# Tuning a nanobody against a YbjN domain-containing protein

Burying a greasy side chain is usually favorable, but burying a charge or a hydroxyl costs its hydrogen bonds to water unless a partner replaces them. The site considered here, on a YbjN domain-containing protein from Eubacteriales, posed both sides of this problem. Its strands mixed aliphatic and aromatic residues with acids and bases, and a helix and loop added further acids alongside.

The target sequence, possibly one domain of the protein, was: MDFEKRKFEVMDSLRDADLLESFDILEDDHQALLLRTYQKIDETQAHCIISIIMSSDSAYSLIYYVFAKLADFSKQSTIIEFLNKLNNDSILMKYYIDEQNHIVGAINYIGIDTNFNSSEFINLMEIGFSEIIDAYNKIKNLI

The starting binder, a 113-residue nanobody, was: QVQLQESGGGLVQPGGSLRLSCAASGTSSSLDRAGWYRQAPGKERELVASIYPFDEIYYAESVEGRFTISRDNVKNTLYLQMNSLKPEDTAMYYCRDGLARSWGQGTQVTVSS

A model of the two together, with the target as the first chain:
Amino acid sequence: MDFEKRKFEVMDSLRDADLLESFDILEDDHQALLLRTYQKIDETQAHCIISIIMSSDSAYSLIYYVFAKLADFSKQSTIIEFLNKLNNDSILMKYYIDEQNHIVGAINYIGIDTNFNSSEFINLMEIGFSEIIDAYNKIKNLI
Amino acid sequence: QVQLQESGGGLVQPGGSLRLSCAASGTSSSLDRAGWYRQAPGKERELVASIYPFDEIYYAESVEGRFTISRDNVKNTLYLQMNSLKPEDTAMYYCRDGLARSWGQGTQVTVSS
């Protein structure tokens, strides 16, 4: 019941925020929820992928942001140094380059049973997106 | 406002192939986030394949390895190449432009011997 309730409450909180229709449901079963969308980063043509990942086997609910791609490997050292600065400044987000050479930010939310607050979780997603916008604007000329 | 037109459906034997097309018009948007959905009679509409920014592509497990999603930004057209078709692939197939959150009219795919 707890995982099914967490899924329902997350989707209900997204609906209340008028965001649910923007998400694709990639997985929704007794073991997992995977929601994915993307949003424009201000007036540019740049976009950010946003994924919500939940599992019945985990106390963590994850928000993933893909906001850039490392295509020119000669810039890798500069990008890594910049991501270290972002990590030093951020309380909320973990920034890194993933296995597919995407530049990402991730939020881990811990909550199960009575300690899960879906409104707080969705608010973290929105706050995290604001941080991603700032990070993208600082990195866009390096990539 | 985006208008979407699916085509390429039809009747095919098991093991056959079809290529679906979705032409987008009415806007200059690229199909950076677009997808194919399908709906069999009496079932809910399900995501089949989707393209996201940064060349991220998703396939439903039931079609992975058999279907290929692609796009032609010059023609503003989304494609779904469907190989090794099975009777369970029988459905109405819809395209969706994720930015405009628009649906097409649908194209019927029927796989039967």

Numbering runs sequentially along each chain, without an antibody scheme. All structures and outcomes were computed, and none was confirmed by experiment.

At the start, the binder's CDR2 lay against the target's strands, with Y52, P53, F54 and E56 gathered around target I49. CDR1 touched target S22 and Y38, while CDR3 reached target E21, S22 and Y38. Each round made one mutation in the baseline, the best design up to that point.

## Round 1: F54->W

The F54->W variant seemed, in the prediction, to bind less strongly than the baseline. In CDR2, F54 had rested against target H47, I49, V66, F67 and A68, with a backbone hydrogen bond to target H102. Tryptophan offered a larger ring, but the variant had no reliable pose from which to read a cause. The mutation was dropped.

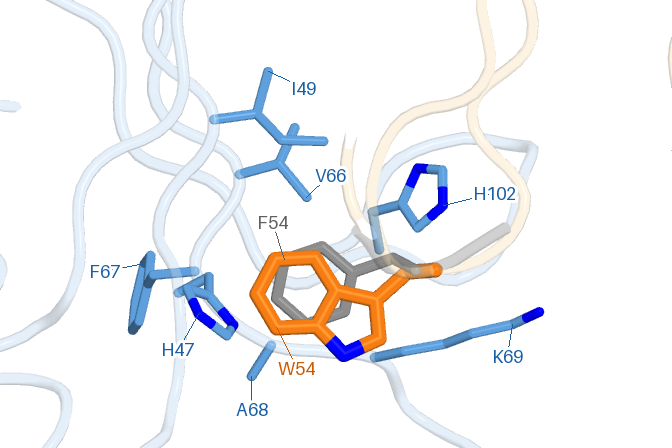
F54->W near target H47, I49, V66 and H102, with the old side chain gray, the new one orange and target residues blue. In every panel, a dashed line is a polar contact in that particular model; the text follows the consensus of the predictions, so the two can differ.

## Round 2: Y52->Q

Against the target, the Y52->Q variant was predicted to perform far worse than the baseline. Y52, also in CDR2, had hydrogen-bonded to target D24 while its ring lay against target R36 and I49. Glutamine can donate a hydrogen bond but lacks that broad, rigid face, which may have been the problem. Its placement was uncertain, and tyrosine stayed.

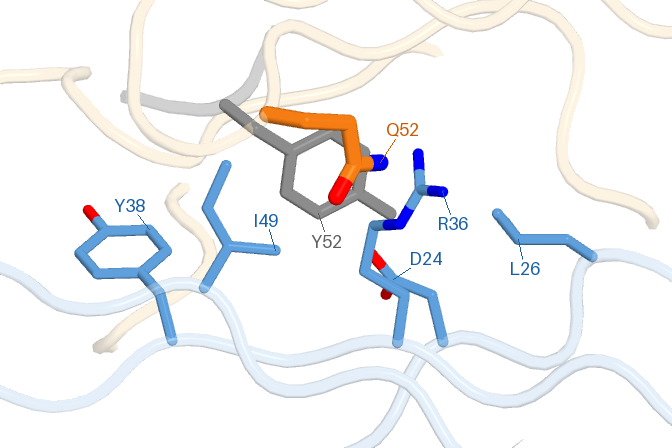
Y52->Q, with the variant laid onto the earlier design's pose, near target D24, R36 and I49.

## Round 3: R33->H

Upon R33->H, the complex was predicted to form more readily. In CDR1, R33 had hydrogen-bonded to the backbone of target S22 and, through its own backbone, to target Y38, which it also leaned against. Histidine kept the packing on Y38 and exchanged those bonds for one to target D24.

Elsewhere, binder S50 gained a hydrogen bond to D24, binder D32 settled against Y38, and binder L99 reached target K40. The compact imidazole plausibly supplied a well-placed partner for the carboxylate while letting neighboring residues draw closer. H33 entered the baseline.

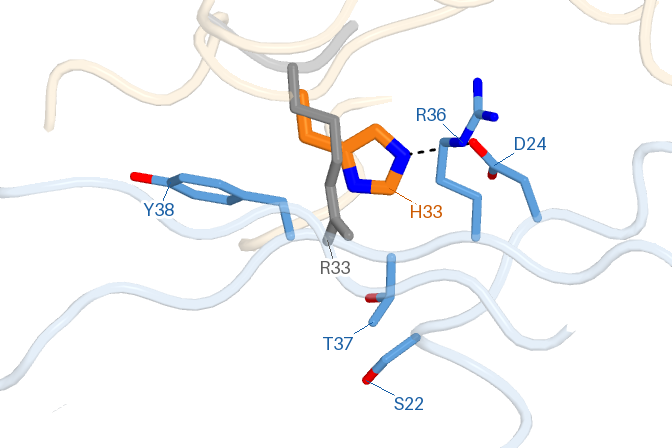
R33->H beside target S22, D24 and Y38.

## Round 4: Y52->W

Per the model, Y52->W probably lowered affinity for the target. Tryptophan spread across target D24, R36, T37, Y38 and I49, but lacked tyrosine's hydrogen bond to D24. Binder S50 also lost its bond to D24, binder R96 its bond to the backbone of target E21, and binder D32 its packing on Y38. Wider coverage apparently could not repay the disturbed polar contacts, so Y52 remained.

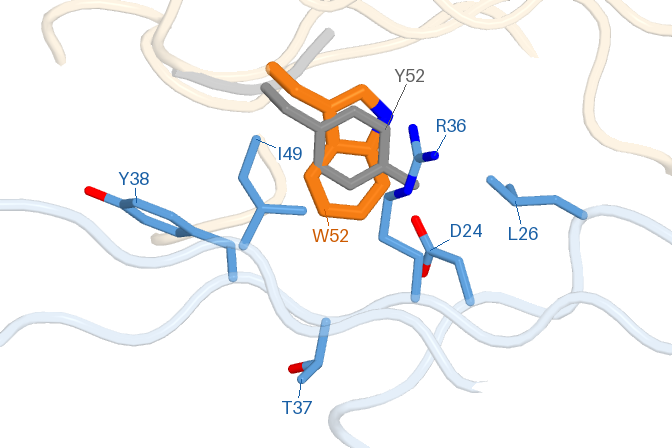
Y52->W among target D24, R36, T37, Y38 and I49.

## Round 5: F54->Y

Judged against the baseline, the F54->Y variant's predicted hold on the target was looser. Tyrosine preserved phenylalanine's contacts and added hydrogen bonds to the backbone of target H47 and F67, so the contacts did not explain the decline. One possibility is that those bonds failed to cover the cost of taking a hydroxyl out of water. The baseline was unchanged.

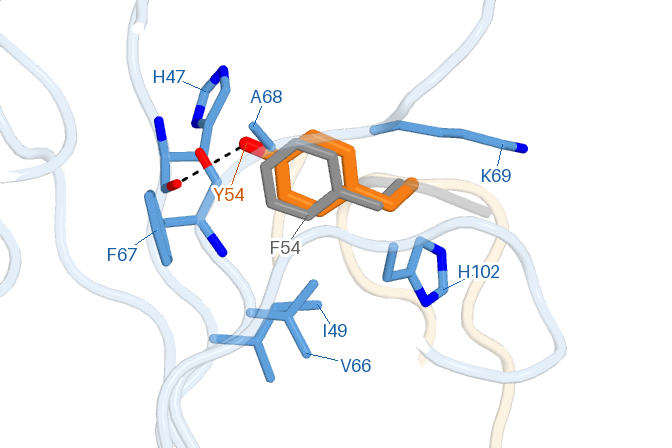
F54->Y near target H47, I49, F67 and H102.

## Round 6: E56->L

The E56->L variant appeared in the model to bind about as strongly as the baseline. E56 in CDR2 had touched target I49 and H102 and hydrogen-bonded to the latter, whereas leucine kept only the I49 contact. Binder framework residues Y37 and L47 lost their contacts with target D24, and binder R96 lost its bond to target E21. Greasier packing may have offset these losses, but with no net gain, E56 stayed.

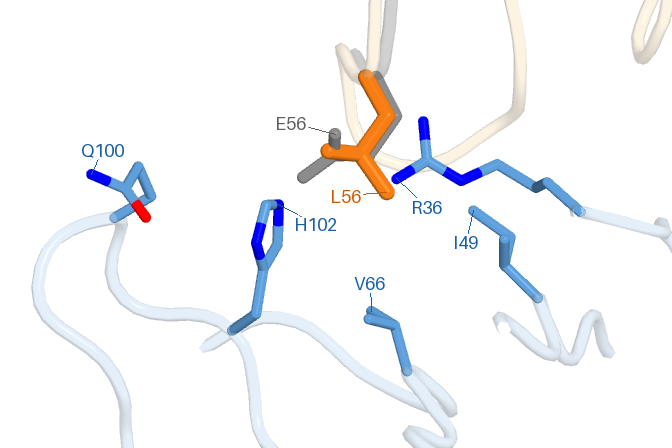
E56->L near target R36, I49 and H102.

## Round 7: L99->D

The L99->D variant was predicted to perform on par with the baseline. In CDR3, L99 had lain against target Y38 and K40. Aspartate still touched Y38 and formed a salt bridge with K40. Such a pair must compete with water, and here it seemed worth about as much as the nonpolar contact it replaced. The mutation was not kept.

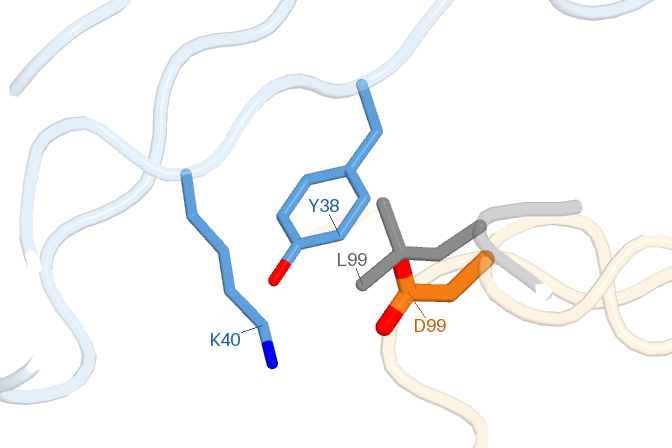
L99->D beside target Y38 and K40.

## Round 8: R101->Y

With R101->Y, the modelled complex formed less readily. R101 in CDR3 had only grazed target D18, E21 and S22, and tyrosine rested against S22. Arginine may have contributed through its positive charge, which can attract nearby acids such as D18 and E21 without close contact. It was retained.

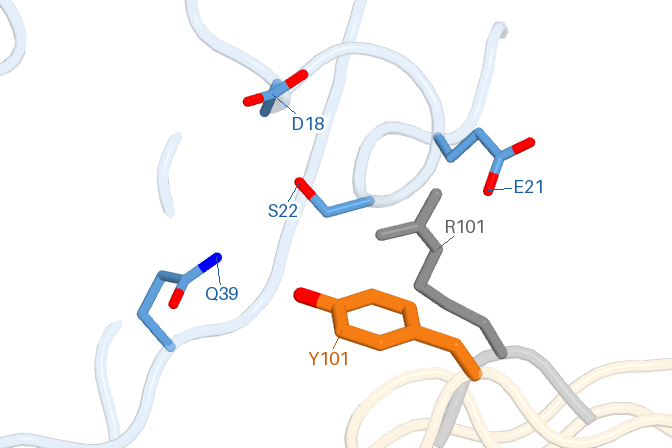
R101->Y near target D18, E21 and S22.

## Round 9: Y52->E

According to the model, Y52->E probably lowered affinity by a large margin, and the variant could not be placed with confidence. Glutamate removed the ring that had covered target R36 and I49, and replaced a hydrogen-bond donor to target D24 with a like charge. Repulsion may have contributed, although neutral glutamine had also fared very poorly. Y52 stayed.

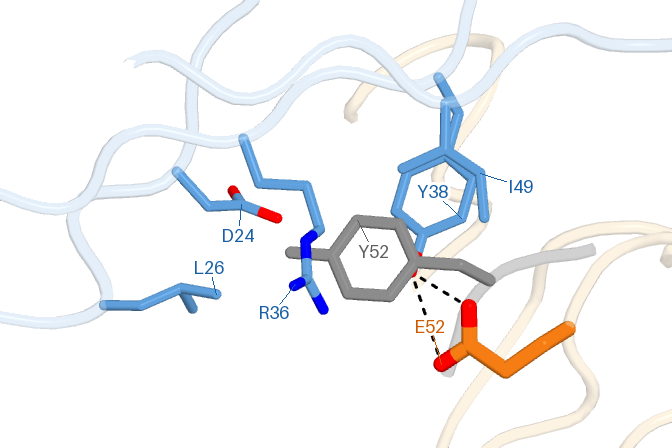
Y52->E near target D24, R36 and I49.

## Round 10: D32->Y

The D32->Y variant's computed hold on the target was neither firmer nor looser than the baseline's. D32 in CDR1 had both hydrogen-bonded to and packed against target Y38. Tyrosine gave up the bond, kept the packing and extended to target H47. This looked like an even trade of a polar interaction for surface contact, and D32 was kept.

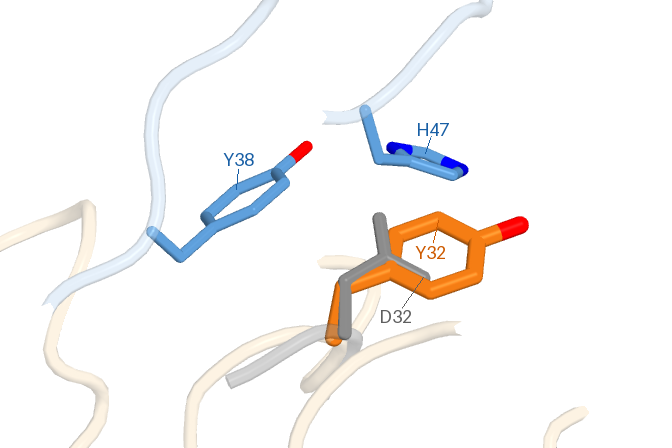
D32->Y beside target Y38 and H47.

## Round 11: L99->W

The prediction suggested that the L99->W variant bound far less strongly than the baseline. Leucine had fitted against target Y38 and K40, but tryptophan yielded no dependable pose. Its fused rings may have been too wide or awkwardly shaped for this spot. The mutation was discarded.

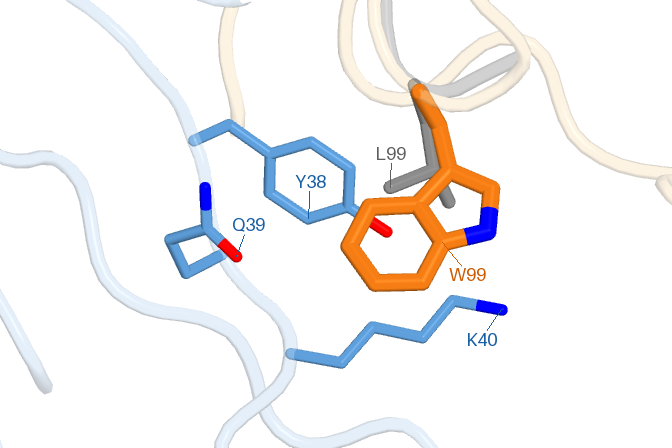
L99->W near target Y38, Q39 and K40.

## Round 12: F54->W

Against the target, the F54->W variant now performed better than the baseline in the prediction. Tryptophan kept phenylalanine's packing on target H47, I49, V66, F67 and A68, and reached target K69. It gave up the contacts with target H102, and binder D55 lost its salt bridge to K69. The broader ring presumably covered this patch well enough to outweigh those losses.

The same mutation had fared worse in round 1, when the only difference was arginine at binder position 33. H33 may have seated the nanobody in a way that accommodated the indole. W54 joined H33 in the baseline.

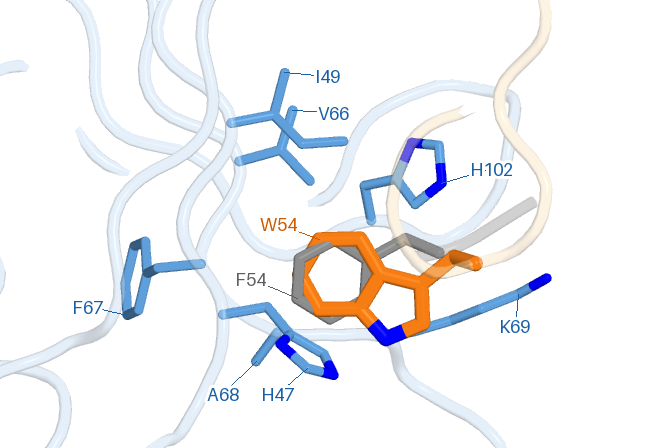
F54->W against target H47, I49, V66, F67, A68 and K69.

## Round 13: Y52->W

Upon Y52->W in this new baseline, the complex was predicted to form far less readily. As before, tryptophan touched more of the target, but neither it nor binder S50 hydrogen-bonded to target D24. Binder E56 left target I49 for a salt bridge with target R36, and binder R101 lost a salt bridge it had by then formed with target D18, while gaining packing on target S22. The repeated loss of bonds to D24 suggested a common cause, and Y52 was retained.

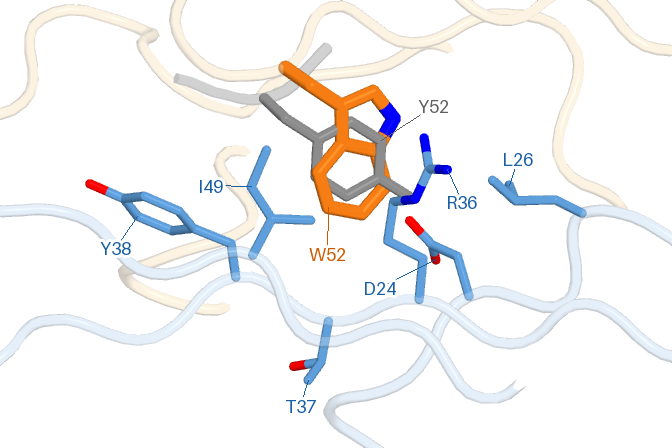
Y52->W among target D24, R36, Y38 and I49.

## Round 14: E56->L

Per the model, E56->L probably reduced affinity this time. Leucine lay against target R36 and I49 but could not replace glutamate's hydrogen bond to target H102. Binder R101 also lost its salt bridge and hydrogen bond to target D18, and binder L47 came away from target D24. Since W54 no longer engaged H102, the bond from E56 may have mattered more than in round 6. Glutamate stayed.

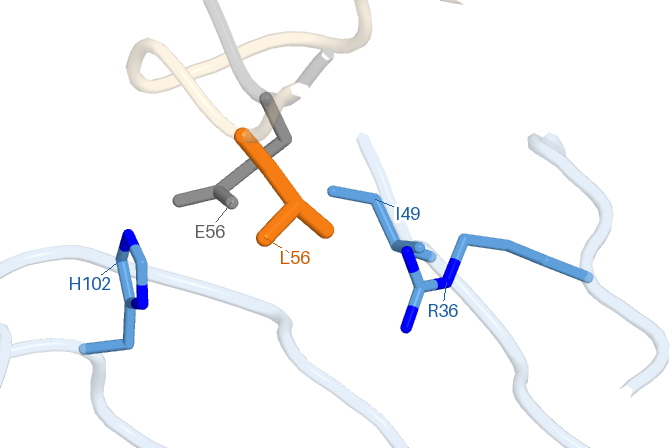
E56->L beside target R36, I49 and H102.

## Round 15: L99->Y

Judged against the baseline, the L99->Y variant's predicted hold was firmer. Tyrosine touched the same target residues as leucine, Y38 and K40, so the contacts alone did not account for the gain. A single flat ring might fit against an aromatic neighbor and a lysine chain better than leucine or aspartate, without tryptophan's width, although those residues had been compared before W54 was adopted. Y99 was carried forward.

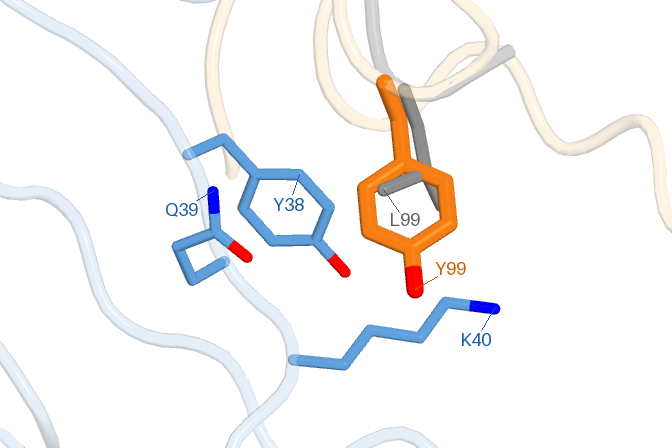
L99->Y beside target Y38 and K40.

## Round 16: E56->K

The E56->K variant seemed, by computation, to bind far less strongly than the baseline, and its pose was unreliable. Glutamate had touched target I49 and H102 and hydrogen-bonded to H102. Lysine reversed the charge near target R36, which could explain why it did more harm than neutral leucine. E56 remained.

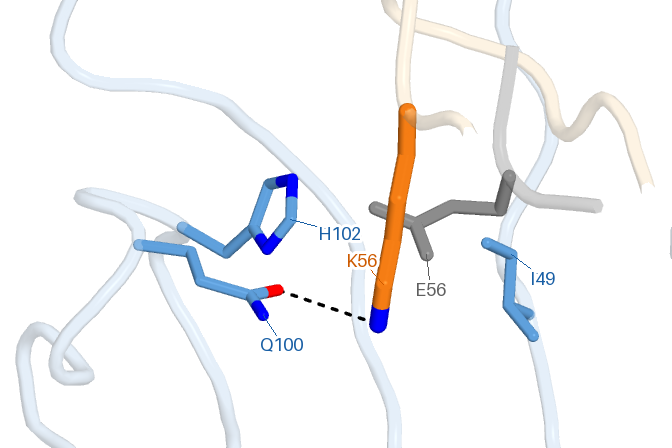
E56->K near target I49, Q100 and H102.

## Round 17: W54->L

The W54->L variant was predicted to perform far worse than the baseline, with no trustworthy placement on the target. Tryptophan had spanned target H47, I49 and the stretch from V66 to K69. Leucine is also hydrophobic, but was probably too small, and not flat enough, to cover that surface. W54 was kept.

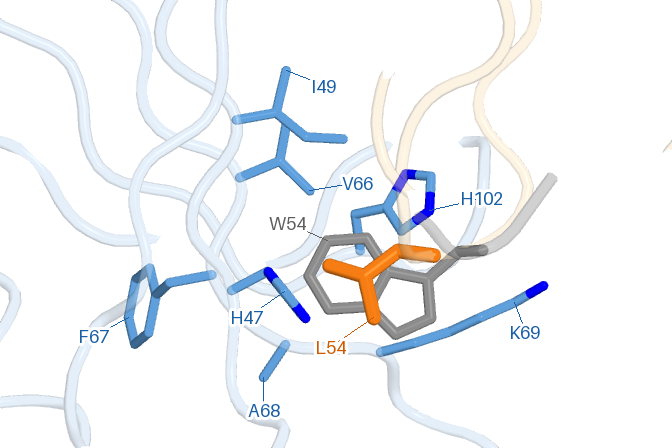
W54->L near target H47, I49, V66, A68 and K69.

## The final design: R33->H + F54->W + L99->Y

The best design combined the mutations from rounds 3, 12 and 15. It had a confidently modelled interface and was predicted to bind far better than the starting nanobody.

Its sequence was: QVQLQESGGGLVQPGGSLRLSCAASGTSSSLDHAGWYRQAPGKERELVASIYPWDEIYYAESVEGRFTISRDNVKNTLYLQMNSLKPEDTAMYYCRDGYARSWGQGTQVTVSS

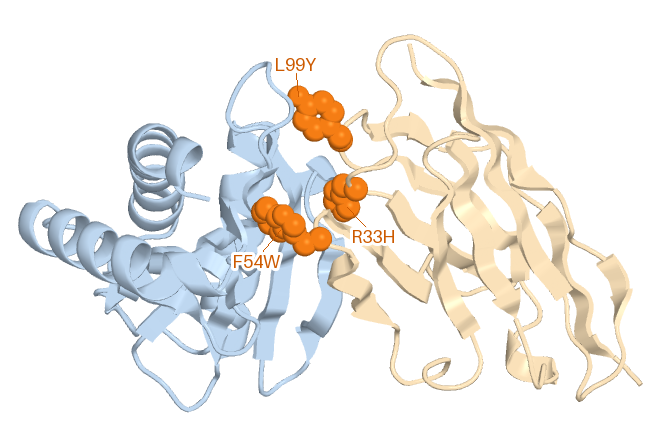
The final complex, with the target pale blue, the binder pale orange and the side chains that differ from the start as orange spheres.

## What this target wants from a binder

The predictions favored surrounding target D24 with hydrogen-bonding partners, supplied by binder H33, Y37, S50 and Y52. Position 52 was especially demanding: tyrosine combined a bond to D24 with a ring against target R36 and I49, and glutamine, glutamate and tryptophan all fell short.

On the patch formed by target H47, I49 and V66 to K69, the predictions favored a large aromatic at binder position 54. Tryptophan was best once H33 was present, while tyrosine and leucine were setbacks. Against target Y38 and K40, binder position 99 did best with tyrosine, tolerated aspartate and did very poorly with tryptophan.

Around these anchors, the model preferred to keep binder E56 toward target H102 and binder R101 toward target D18, and to avoid lysine at 56 and tyrosine at 101. Extra contacts did not by themselves improve predicted binding, least of all when they came at the expense of the bonds to D24.